A minibinder against an actinomycete peptidase C-terminal domain

A tryptophan on an exposed strand marks this site, offering both its ring and its backbone to a partner amid other aromatics and several arginines. The target is a peptidase C-terminal archaeal/bacterial domain-containing protein from Actinomycetes, possibly just one domain of it, and the binder has 65 residues. All structures and changes in binding here are computed, with none measured at the bench.

Target: MAGTLNRAGARQAQPNGRFFRTGAGRQTACLDGPDGADFDLFLQRWNGQSWQTVARATSQDADETLTFNGSAGVYRYRVQSEAGSGDYTLGFSTP

Starting binder: DDNDPFTLTPVEVDDGYGGSYYEQQVLLKTGEVYFIAIAYKTKKEALAHKPVILEAVREALRRAQ

Folding the sequences together gives this model.
Amino acid sequence: MAGTLNRAGARQAQPNGRFFRTGAGRQTACLDGPDGADFDLFLQRWNGQSWQTVARATSQDADETLTFNGSAGVYRYRVQSEAGSGDYTLGFSTP
Amino acid sequence: DDNDPFTLTPVEVDDGYGGSYYEQQVLLKTGEVYFIAIAYKTKKEALAHKPVILEAVREALRRAQ
């Protein structure tokens, strides 16, 4: 799936500004951001009242990978620009 | 507002850096849930900005019809 962060500090939830439900198991994701930008990737789980960050990929590279073994639940990815702007793609798989 | 086909609720988000911020959750009367991608440092700020978000959601729903 694709998105755009238009400034440093911008953020987007994926998929499509929403969330997904999944069973227990391994989740994986790859973020491919624009060269020279610093986009971070977070996996979050809804606990009924708040979003908890359960995994993150915050390297200085524009490309990030993330793996997490988690419980069944409601999750989302958050893509956030720490520096730069541009288009990105996010691929992820669920158990 | 009672006449809106949705409710807004501020929810806490763990920011992944050791802190937190708030977002508005939109619950439609249809049961669909959305989260508005505007970050507030505190719950008080989220509540203070609620009238602005209410009008934005009302407009978005009008356009969707």

That tryptophan is the target's W51. The binder's first strand pairs with its backbone through E12 and D14, while binder V11, V13 and F35 settle around target W46, W51 and F19. A binder loop, residues 15 to 17, reaches across to the target's R78, R56 and F42.

Let's talk about P51K, in the binder's helix. It is predicted to hurt binding. Neither proline nor lysine keeps a steady contact with the target, so the interface offers no explanation. The starting design remains the current lead.

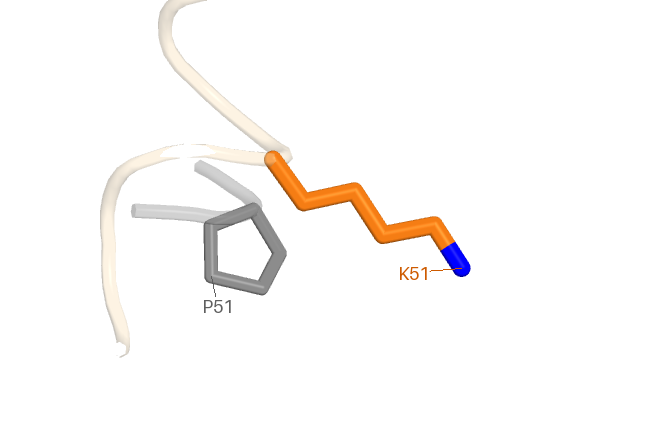
P51K, with no target residue close enough to draw; in close-ups the old side chain is gray, the new one orange and target residues blue. In every panel, a dashed line is a polar contact in that particular model; the text follows the consensus of the predictions, so the two can differ.

The binder bearing D2E underperforms the current lead in the prediction. This loop residue has no lasting target contact at either length. Binder Y17 loses its packing against target E82, although how such a remote substitution would cause that is unclear.

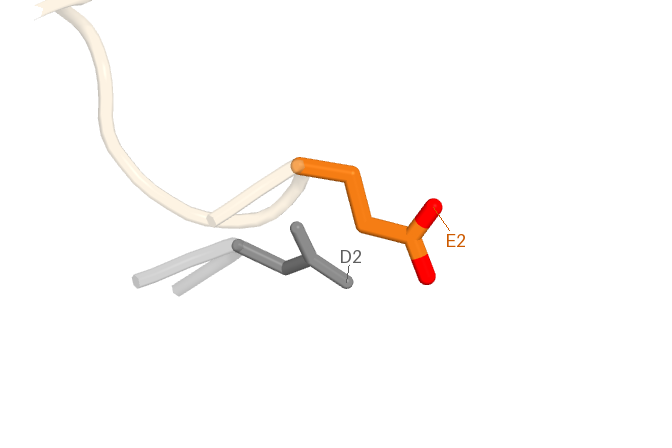
D2E, with no target residue nearby.

The binder is changed by E12F+V13Y+Y17F. Predicted binding falls sharply, and no reliable complex emerges. In the lead, E12 and V13 lie along target W51, and Y17 hydrogen-bonds to target D40 and E82. Crowding the strand or removing the tyrosine hydroxyl could each be responsible.

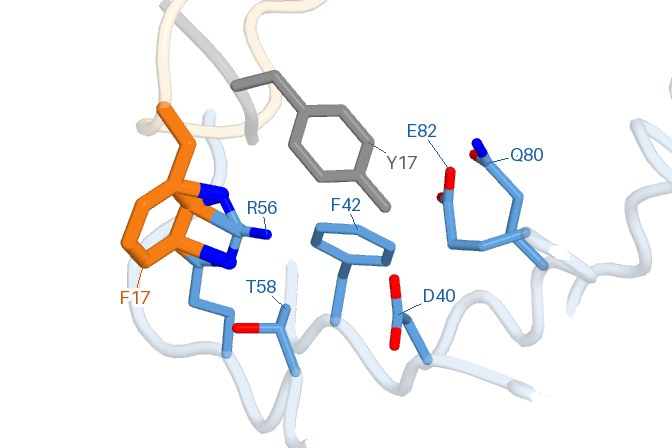
Y17F with target D40, F42 and E82.

Grafting Q25L+T30S+V33R onto the current lead improves its modelled grip. On the second strand, Q25 only grazes target W46, whereas leucine packs against it, a sensible match for an indole ring. Residue 30 stays clear of the target, and R33 keeps valine's backbone hydrogen bond to target R18 and its packing on F19. Leucine is the tempting explanation, but it is not tested alone. All three substitutions carry forward.

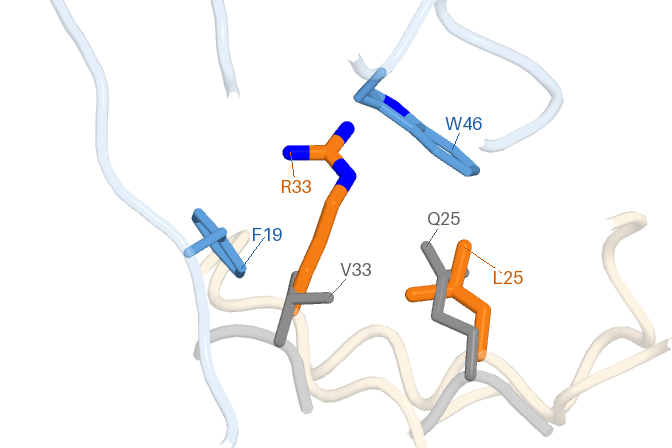
V33R and Q25L with target F19 and W46.

Let's talk about V13P+D15Q+Y34L. The set is predicted to hurt binding badly, leaving the binder's placement uncertain. The original residues contact target W51, R78 and R18, respectively. Proline lacks an amide hydrogen and fits strands poorly, which makes it one suspect among the three.

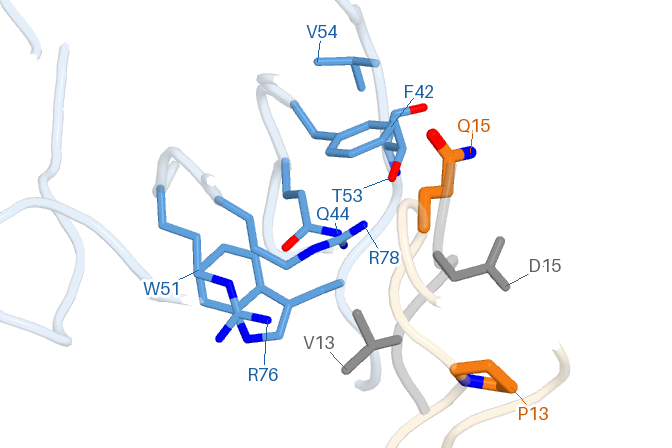
D15Q and V13P on the lead's pose, near target W51 and R78.

The binder bearing V11N+D14G+F35R falls far below the current lead in predicted binding, with no dependable docking. V11 covers target W46, F35 nestles among F19, W46 and W51, and D14 hydrogen-bonds along the target's strand. Polar groups in the aromatic patch and a flexible glycine in the pairing strand are both plausible liabilities.

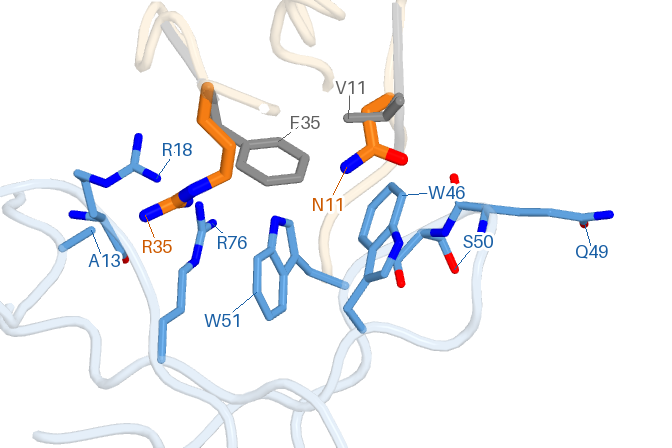
F35R and V11N on the lead's pose, near target W46 and W51.

The binder is changed by E32F, on its third strand. What follows for predicted binding is impairment. Glutamate's salt bridge with target R18 gives way to ring packing, and binder Y34 loses its own contact with that arginine. The ring seems a poor trade for the charge.

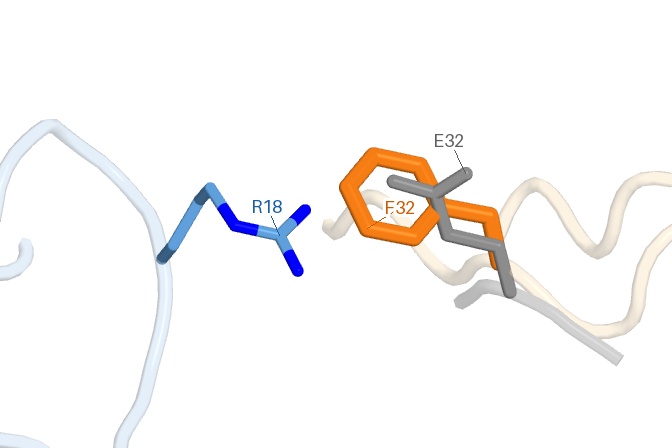
E32F with target R18.

Grafting V13A+G16S+E23D onto the current lead greatly loosens its modelled grip, and no convincing pose remains. In the lead, V13 rests on target W51, the G16 backbone hydrogen-bonds to R56, and E23 forms a salt bridge with R76. This variant trims two side chains and restricts a loop glycine at once, so their effects cannot be separated here.

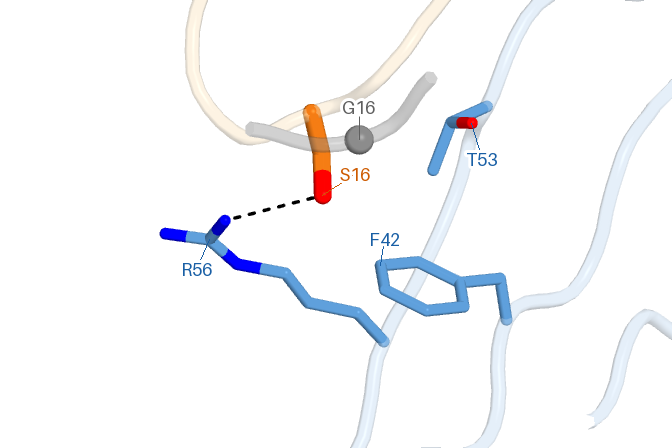
G16S with target F42, T53 and R56.

Let's talk about Y17K. It is expected to hurt binding. Lysine still lies against target F42 and makes a salt bridge with E82, and binder G16 gains a backbone hydrogen bond to target T53. The bond to D40 disappears, however. Tyrosine probably suits this spot because it brings a ring for F42 and a hydroxyl for both acids.

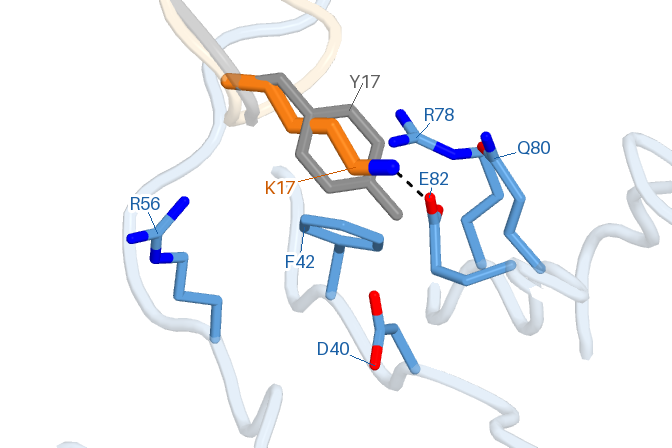
Y17K with target D40, F42 and E82.

The binder bearing Y17I+E23K+Y34F does far worse than the current lead in the model, which cannot place it with confidence. Isoleucine cannot hydrogen-bond to target D40 and E82, lysine puts a positive charge where glutamate paired with R76, and residue 34 loses its hydroxyl near R18. Any or all may contribute.

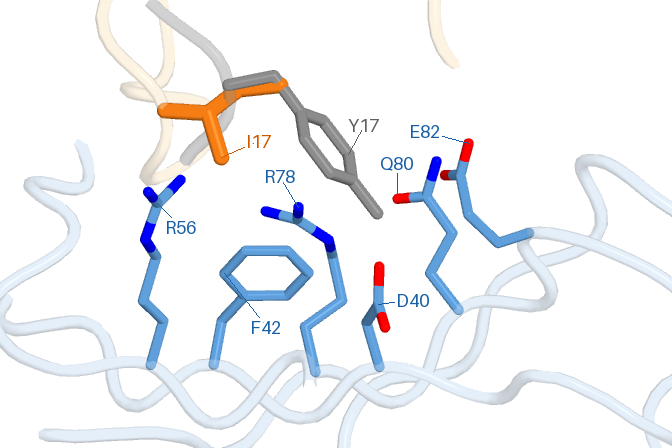
Y17I on the lead's pose, near target D40, F42 and E82.

The binder is changed by D15S. There is no net effect on predicted binding. The loop's hydrogen bond to target R78 comes from the backbone and survives with serine, so the negative charge appears dispensable. The lead keeps aspartate.

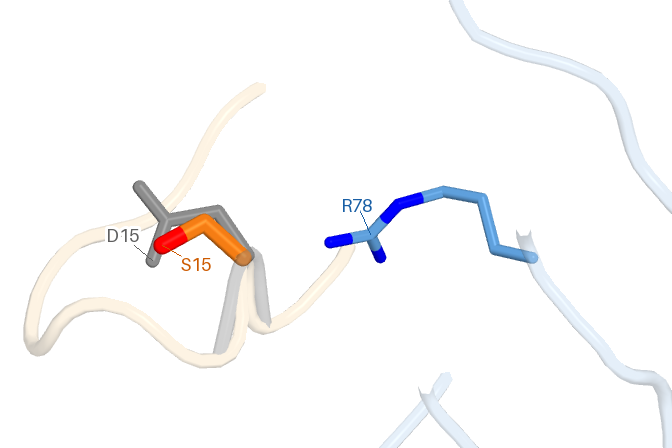
D15S with target R78.

Grafting L27E onto the current lead improves its predicted grip, and this variant takes over. Neither residue at this second-strand position makes steady contact with the target. Extra negative charge might complement the arginine-rich site from a distance, but that is conjecture.

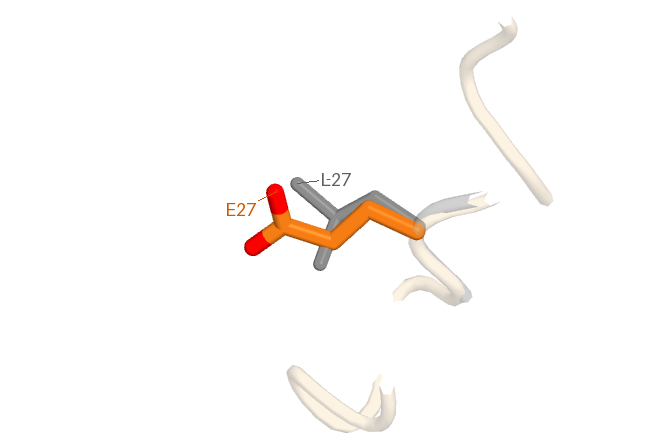
L27E, with no target residue nearby.

Let's talk about E23D on its own. It is predicted to hurt binding severely, leaving no trustworthy pose. Aspartate keeps the charge but is one methylene shorter, so the salt bridge to target R76 probably depends on glutamate's reach. This substitution could by itself account for the collapse of V13A+G16S+E23D.

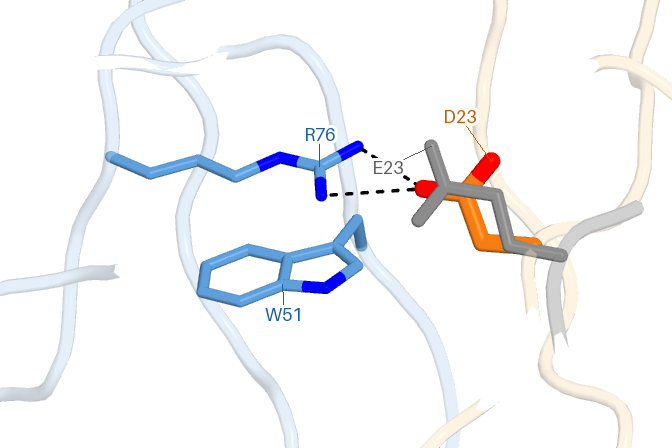
E23D with target W51 and R76.

The binder bearing A37Q outperforms the current lead in the model and replaces it. Alanine, in the loop after the third strand, has no steady target contact, while glutamine brushes target A13, G17 and R76. A longer polar side chain may fill out the rim, though such light contacts are a thin explanation.

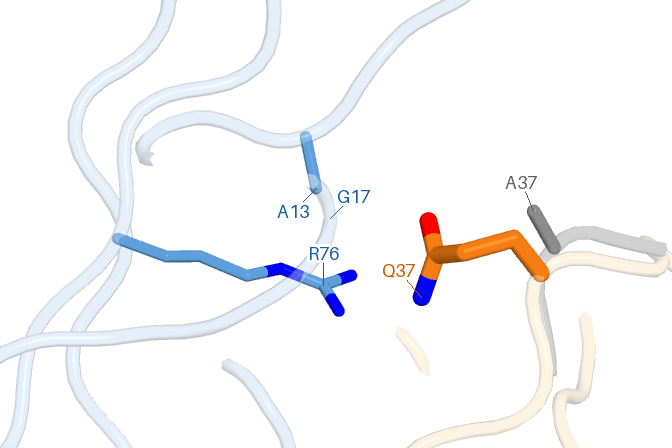
A37Q with target A13, G17 and R76.

The binder is changed by Y17N+E23D+F35L. What follows is a large predicted loss, with no credible complex. E23D is already damaging alone, so we learn little about removing the rings that face target F42 and the F19, W46 and W51 cluster.

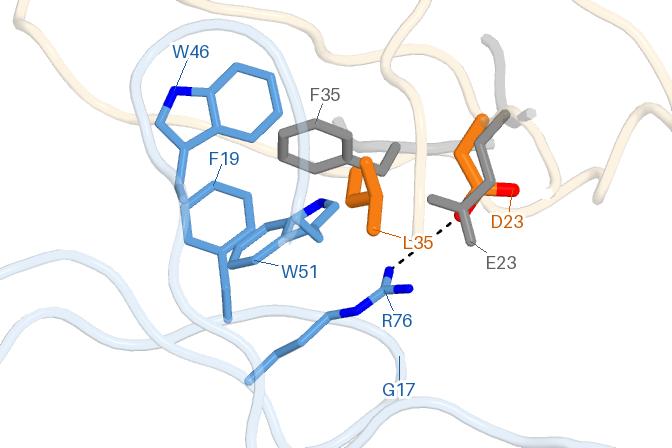
F35L and E23D with target F19, W46, W51 and R76.

Grafting A48E onto the current lead leaves its modelled grip about the same. This helix position stays off the target with either side chain, and added negative charge evidently does not help everywhere. Alanine stays.

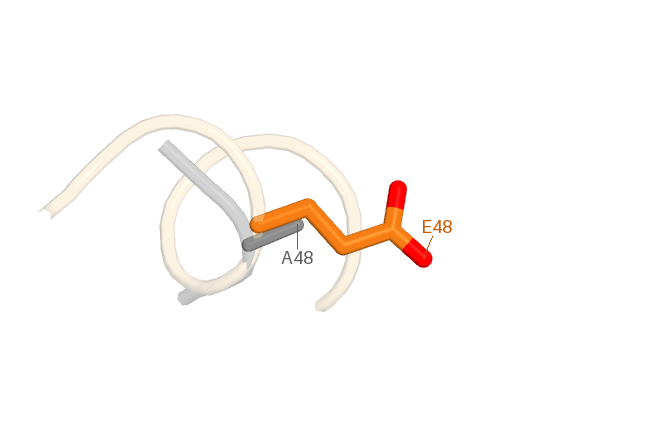
A48E, with no target residue nearby.

Let's talk about Q24F. It makes no appreciable difference to predicted binding and is not kept. Its neighbours E23 and L25 touch the target, but strand side chains alternate direction, and neither glutamine nor phenylalanine finds a steady partner from here.

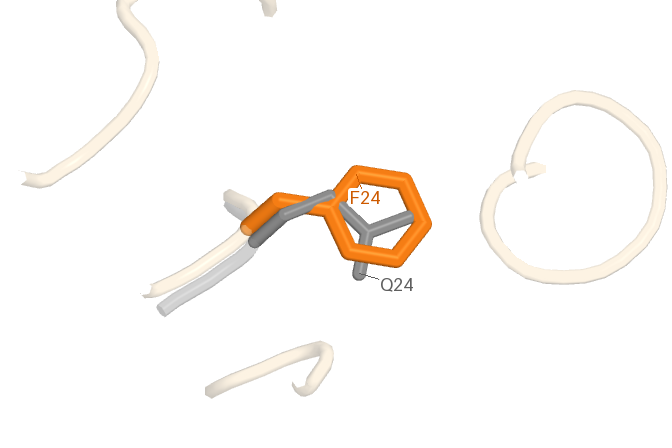
Q24F, with no target residue nearby.

The binder bearing D15F is predicted to fall well short of the current lead, and its pose becomes unreliable. Aspartate and serine both support the backbone hydrogen bond to target R78. A bulky hydrophobic ring may crowd that arginine or disfavor the loop's shape, so even a backbone contact can come with limits on the side chain.

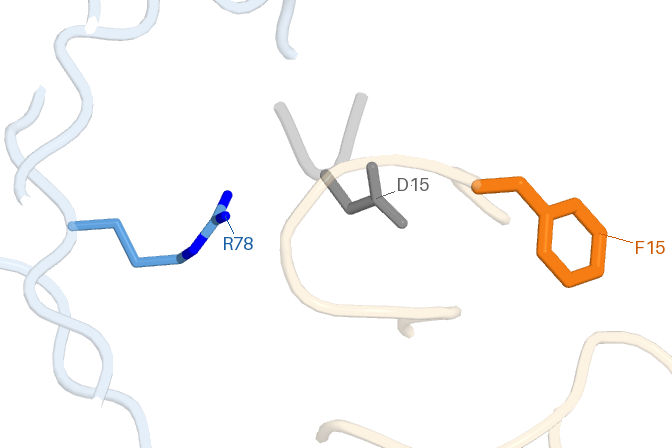
D15F on the lead's pose, near target R78.

The binder is changed by D14E. Predicted binding is essentially unchanged. Glutamate preserves the backbone bonds to target Q44, W51 and T53 and the packing on Q52, while exchanging packing on T53 for another hydrogen bond. Binder G16 and A39 also pick up contacts with target T53 and R11, to no net benefit, so aspartate stays.

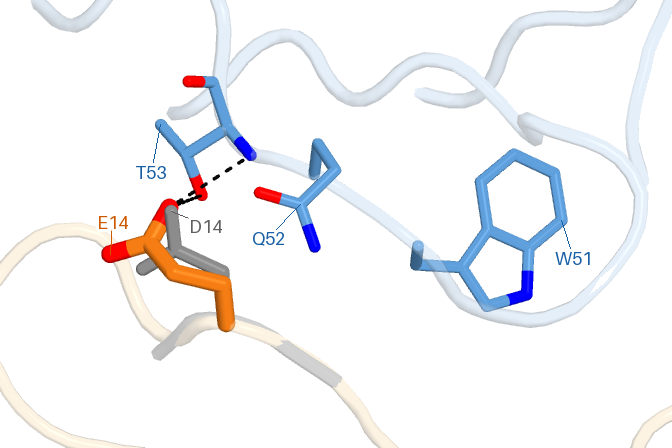
D14E with target W51, Q52 and T53.

The best design is therefore the one carrying Q25L+L27E+T30S+V33R+A37Q. It is predicted to bind far better than the start, and its interface is modelled with confidence.

Final binder: DDNDPFTLTPVEVDDGYGGSYYEQLVELKSGERYFIQIAYKTKKEALAHKPVILEAVREALRRAQ

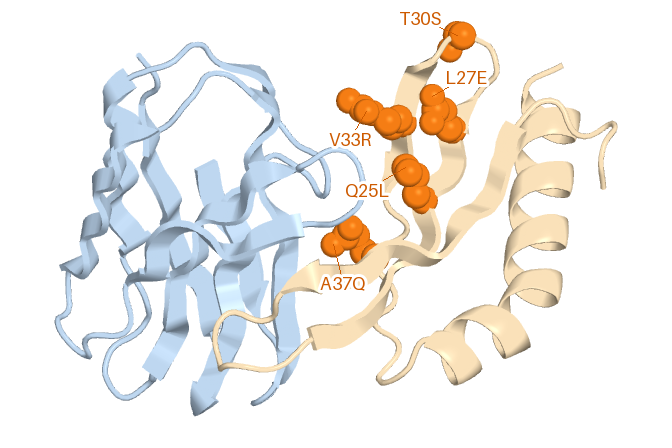
The final complex, with the target pale blue, the binder pale orange and side chains that differ from the start as orange spheres.

For this target, the predictions favor a binder strand paired with W51 through positions 12 and 14, with either acid acceptable at 14. Around the target's F19, W46 and W51 they favor hydrophobic side chains, here V11, V13, L25 and F35, although these are only varied in combination. Binder R33 also lies on F19, but its charge sits close to target R21 and has no demonstrated benefit.

The clearest preferences are for glutamate at binder position 23 to reach target R76, tyrosine at 17 to meet D40, F42 and E82, and a small polar residue at 15 beside R78. Glutamate at 32 suits target R18, while glutamine at 37 and glutamate at 27 help for less evident reasons. The predictions argue against shortening the acid at 23, swapping the tyrosine for lysine, putting phenylalanine at 15 or 32, and replacing several interface residues at once.